# Side-chain changes in an antibody Fv against the fnkC MATH domain

Target, the MATH domain of the probable inactive serine/threonine-protein kinase fnkC from Dictyostelium discoideum: QGSWIISINNFSNRKDQFYSPIFSLIGSNWRCKFYSNGKDASTSGKLSIFISNCDLLNNPFTIFLEKSISYKLTLINQKNPNESIQKSSSHTFSIKEFNHGYGSFIGLFSLLNPNNGFLVNNTIKVRIDA

Starting antibody Fv: VH: QVQLVQSGAEVKKPGSSVKVSCKASGGSISSFLVHWVRQAPGQGLEWMGIINAAKDKAYYNQRFKGRVTITADESTSTAYMELSSLRSEDTAVYYCARDGEVKGGKLDDDVWGQGTLVTVSS VL: DIVMTQTPLSLSVTPGQPASISCRSSQSLQNIKGTNLLHWYLQKPGQSPQLLIYEASNRYSGVPDRFSGSGSGTDFTLKISRVEAEDVGVYYCMQDRVFPLTFGQGTKLEIK

The site is a mostly helical stretch of the target, from C54 to F64. Target F61 sits between the two antibody chains, surrounded by heavy L33, H35, I50 and D99 and light D96, F99 and L101. The heavy chain also covers target I63 and F64, while light CDR-L1 meets target D55, N58 and N59.

Numbering is sequential along each chain, not by an antibody scheme. Each trial changes the parent, meaning the best design so far. All structures and binding effects here are computed predictions, and none is an experimental measurement.

## 1. Light N31Y

Light N31, in CDR-L1, rests against target N58 and hydrogen-bonds to its backbone. With tyrosine here, predicted affinity falls. The variant cannot be placed reliably on the target, so its contacts are unknown. A large ring probably cannot reproduce the short amide's hydrogen bond in the same space.

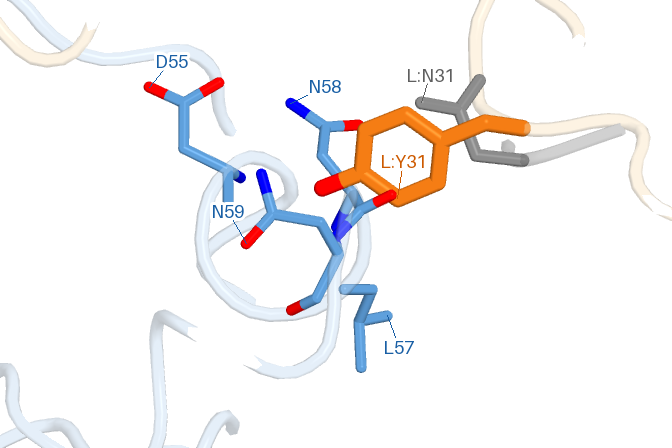
Light N31Y laid onto the parent's pose near target D55, L57, N58 and N59, with the old side chain gray, the new one orange and target residues blue. Only one of the repeated predictions is pictured each time, with dashes for its possible hydrogen bonds; the discussion ignores those that don't recur across predictions.

## 2. Light L37I

Light L37, also in CDR-L1, touches N59, a loop residue of the target. The isoleucine variant comes out behind in the prediction, with no dependable pose. The two side chains match in size and are both hydrophobic, so shape is the likely issue: isoleucine branches closer to the backbone and may fit less well here.

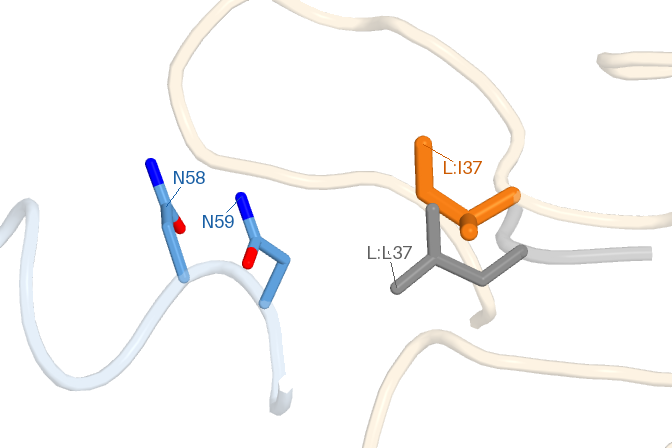
Light L37I beside target N58 and N59.

## 3. Light V98G

Light V98, in CDR-L3, only grazes target P60. Replacing it with glycine is predicted to impair binding, and the position of the variant on the target is uncertain. So faint a contact hardly explains the loss. Glycine may instead loosen the loop that presents neighboring light F99 to the target.

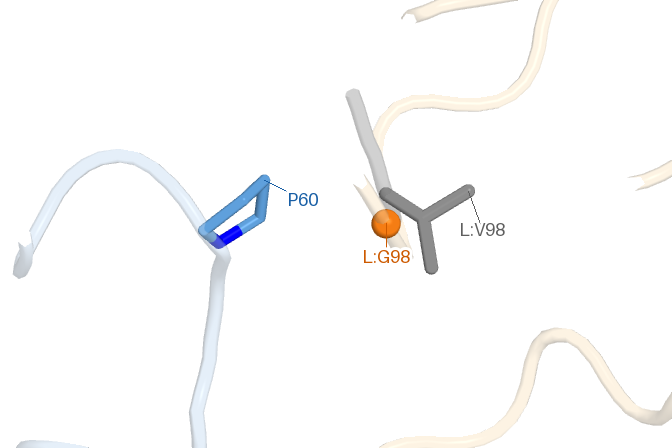
Light V98G with target P60.

## 4. Light D96M

Light D96, in CDR-L3, holds a carboxylate against the side chain of target F61. Methionine is predicted to improve binding, and D96M is carried forward into the new parent.

Light M96 touches the same phenylalanine, so the gain seems to come from better chemistry with an existing partner. Burying a charge beside a nonpolar ring costs favorable interactions with water, whereas a flexible, hydrophobic methionine can settle against the ring with little such penalty.

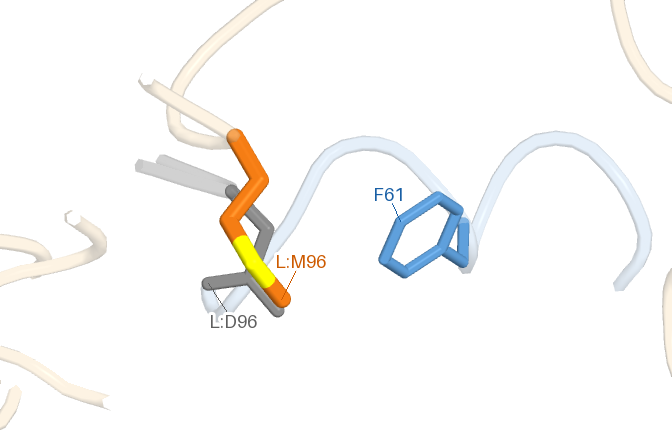
Light D96M next to target F61.

## 5. Heavy L33F

Heavy L33, in CDR-H1, lies against both target F61 and F64. The predicted effect of phenylalanine is strongly negative, and no trustworthy pose emerges. Aromatic rings often pack well together, but they need room. Leucine probably fills this space already, leaving a larger, stiffer side chain to crowd the target's rings.

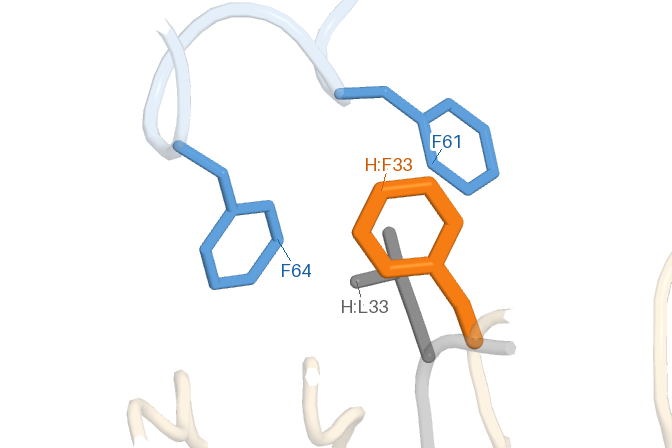
Heavy L33F with target F61 and F64.

## 6. Light R97V

Light R97, in CDR-L3, makes glancing contact with target L57 and P60. The change to valine is predicted to diminish binding. Light V97 still brushes P60 but no longer reaches L57. That small difference is a weak explanation, and a short, beta-branched residue may simply suit this loop less well.

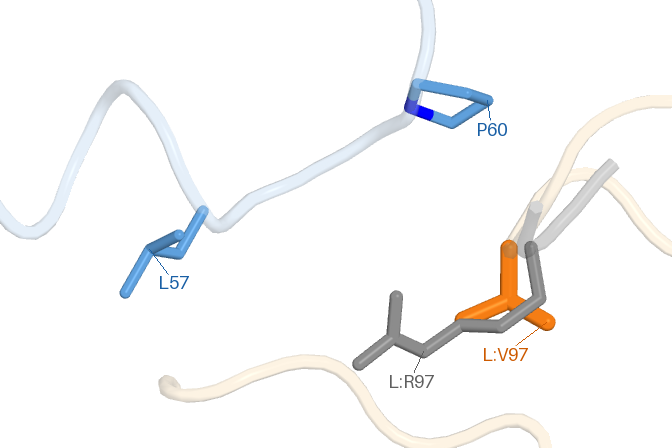
Light R97V near target L57 and P60.

## 7. Light K33F

Light K33, in CDR-L1, forms a salt bridge with target D55 in the starting design, though in the current parent it only leans on target N58. With phenylalanine, predicted affinity rises sharply. K33F joins D96M in the parent.

The new ring keeps the contact with target N58 and also meets target C54 and D55 in the helical stretch, I22 in a loop and N29 on a strand. Nearby, light N31 gains a further hydrogen bond to target N58. The likely reason for the gain is that a broad, flat side chain covers this partly nonpolar surface better than a mobile lysine, and may steady the rest of CDR-L1 as it does so.

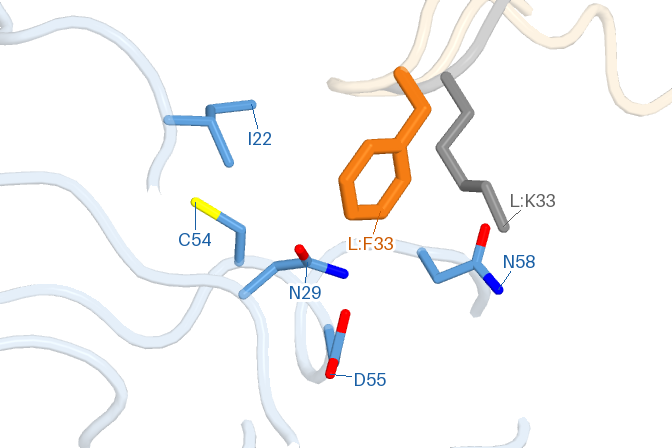
Light K33F among target I22, N29, C54, D55 and N58.

## 8. Heavy K103R

Heavy K103, in CDR-H3, has no consistent contact with the target. Arginine leaves predicted affinity about the same, so the parent keeps lysine. Heavy R103 finds no steady partner either, which fits a neutral swap of one positive charge for another. Elsewhere, heavy K57 picks up a hydrogen bond to the backbone of target I63, without evident benefit.

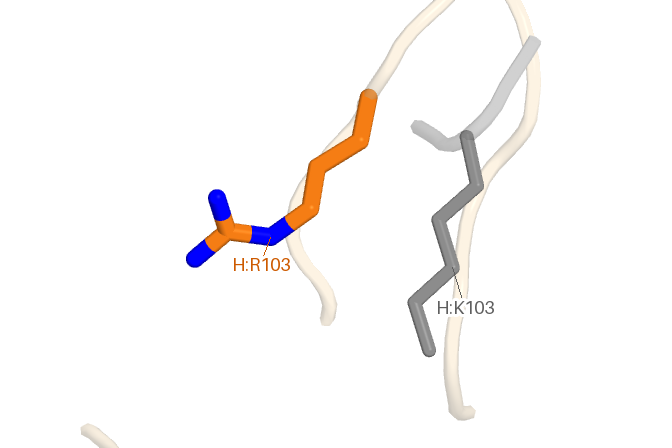
Heavy K103R, with no target residue close enough to draw.

## 9. Light G34E

Light G34 follows F33 in CDR-L1 but does not itself engage the target. The glutamate variant comes out about level in the prediction and is not kept. Light E34 makes no lasting contact, so the added charge probably stays in solvent.

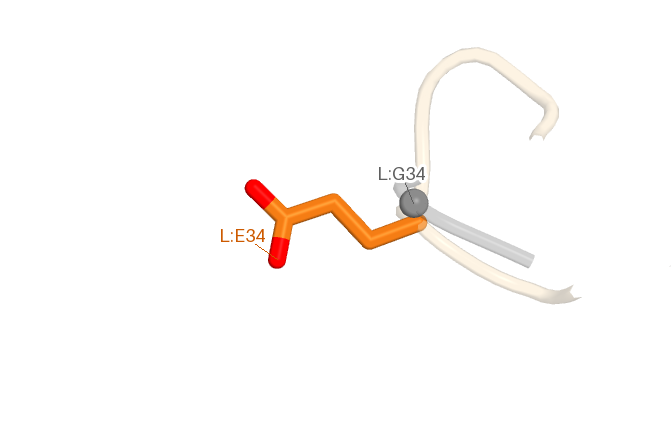
Light G34E, with no target residue within drawing range.

## 10. Heavy N52S

Heavy N52, in CDR-H2, sits against target F64. The predicted effect of serine is roughly neutral, and the parent stands. Heavy S52 still touches F64, which suggests that either small polar side chain can supply this contact.

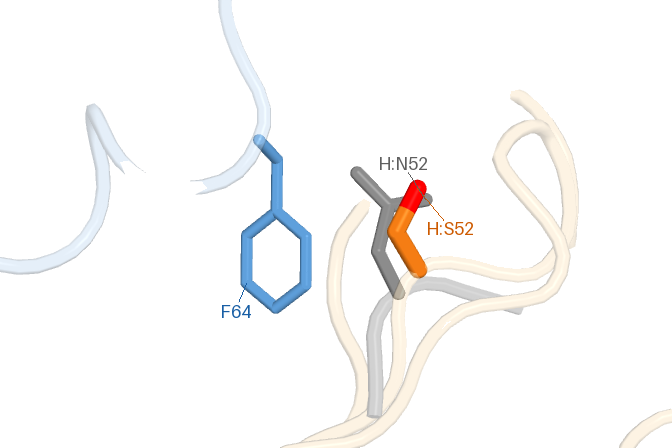
Heavy N52S beside target F64.

## 11. Heavy D56G

Heavy D56, also in CDR-H2, has no stable partner on the target. Glycine is predicted neither to boost nor to diminish binding appreciably, and the change is dropped. Heavy G56 likewise makes no steady contact, and the loop apparently tolerates losing the carboxylate.

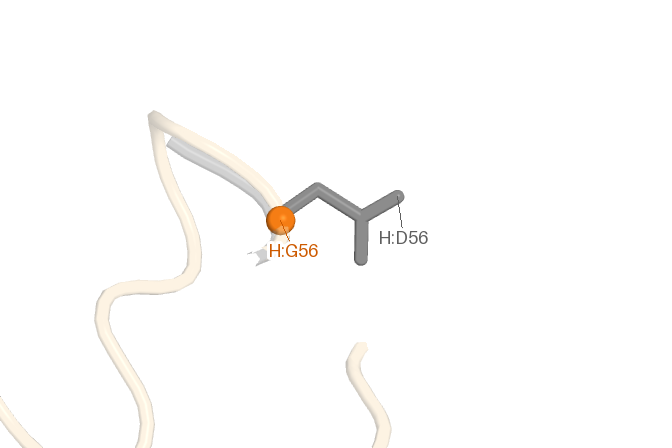
Heavy D56G, with no target residue near enough to show.

## 12. Light N31Y

This change returns on a parent carrying light K33F/D96M, where light N31 has both its hydrogen bond to the backbone of target N58 and the added bond to that residue. Tyrosine comes out far behind in the prediction, again without a reliable pose. The penalty is larger than in trial 1, plausibly because the asparagine now contributes more, or because tyrosine disturbs the seating of nearby light F33.

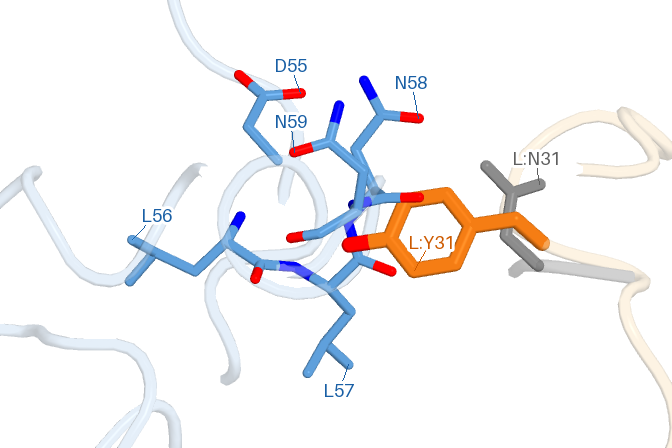
Light N31Y laid onto the parent's pose near target D55, L56, L57, N58 and N59.

## 13. Light F99T

Light F99, in CDR-L3, presses against target P60 and F61. Threonine is predicted to impair binding severely, and the variant has no well-defined placement. An aromatic face is a good partner for both proline and phenylalanine, and a small, partly polar threonine probably leaves much of that surface uncovered.

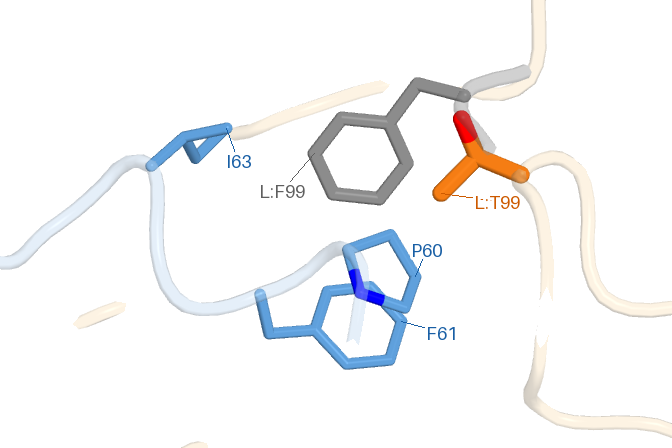
Light F99T with target P60, F61 and I63.

## 14. Light R97M

Light R97 still just skims target L57 and P60. With methionine, predicted affinity is essentially unchanged, so arginine stays. Light M97 brushes only P60, as valine does in trial 6. Both changes remove the charge and the L57 contact, so valine's loss more likely reflects its short, branched shape, although the two trials have different parents.

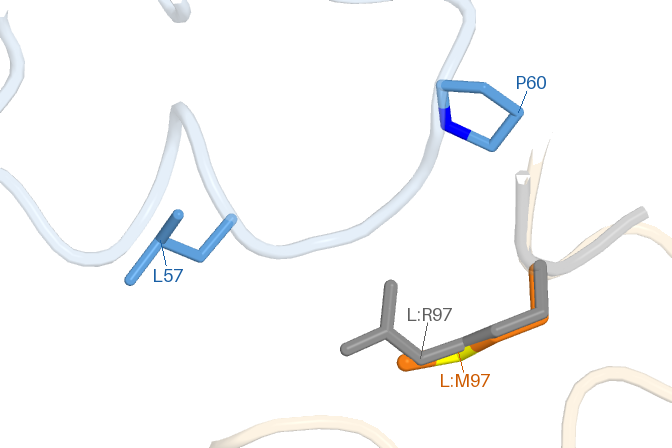
Light R97M near target L57 and P60.

## The resulting design and what the target wants

The best design overall carries light K33F/D96M: VH: QVQLVQSGAEVKKPGSSVKVSCKASGGSISSFLVHWVRQAPGQGLEWMGIINAAKDKAYYNQRFKGRVTITADESTSTAYMELSSLRSEDTAVYYCARDGEVKGGKLDDDVWGQGTLVTVSS VL: DIVMTQTPLSLSVTPGQPASISCRSSQSLQNIFGTNLLHWYLQKPGQSPQLLIYEASNRYSGVPDRFSGSGSGTDFTLKISRVEAEDVGVYYCMQMRVFPLTFGQGTKLEIK

It comes out far ahead of the starting Fv in the prediction, with moderate confidence in the modelled interface.

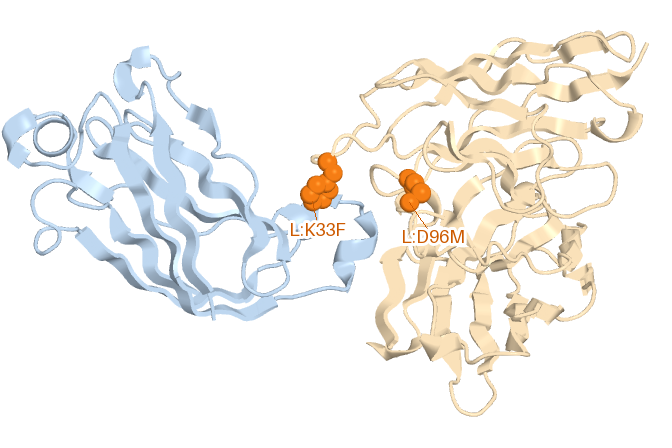
The whole final complex, with the target pale blue, the binder pale orange and the side chains of light K33F/D96M as orange spheres.

The predictions favor a snug, largely hydrophobic enclosure for target P60, F61 and F64. That means methionine over aspartate at light 96, an aromatic ring at light 99 and leucine over the bulkier phenylalanine at heavy 33. Heavy H35, I50 and D99 and light L101 also line this enclosure but are untested. Heavy 52 accepts either asparagine or serine.

Around target N58, the predictions favor phenylalanine at light 33, reaching toward target I22 and C54, together with a compact, hydrogen-bonding asparagine at light 31 and leucine at light 37.

They argue against tyrosine at light 31, the beta-branched replacements tried at light 37, 97 and 99, and glycine at light 98. The changes at heavy 56, heavy 103 and light 34, which lack steady target contacts, make little predicted difference. Both predicted gains come from replacing a charged residue that already touches the target with a hydrophobic one that appears to fit.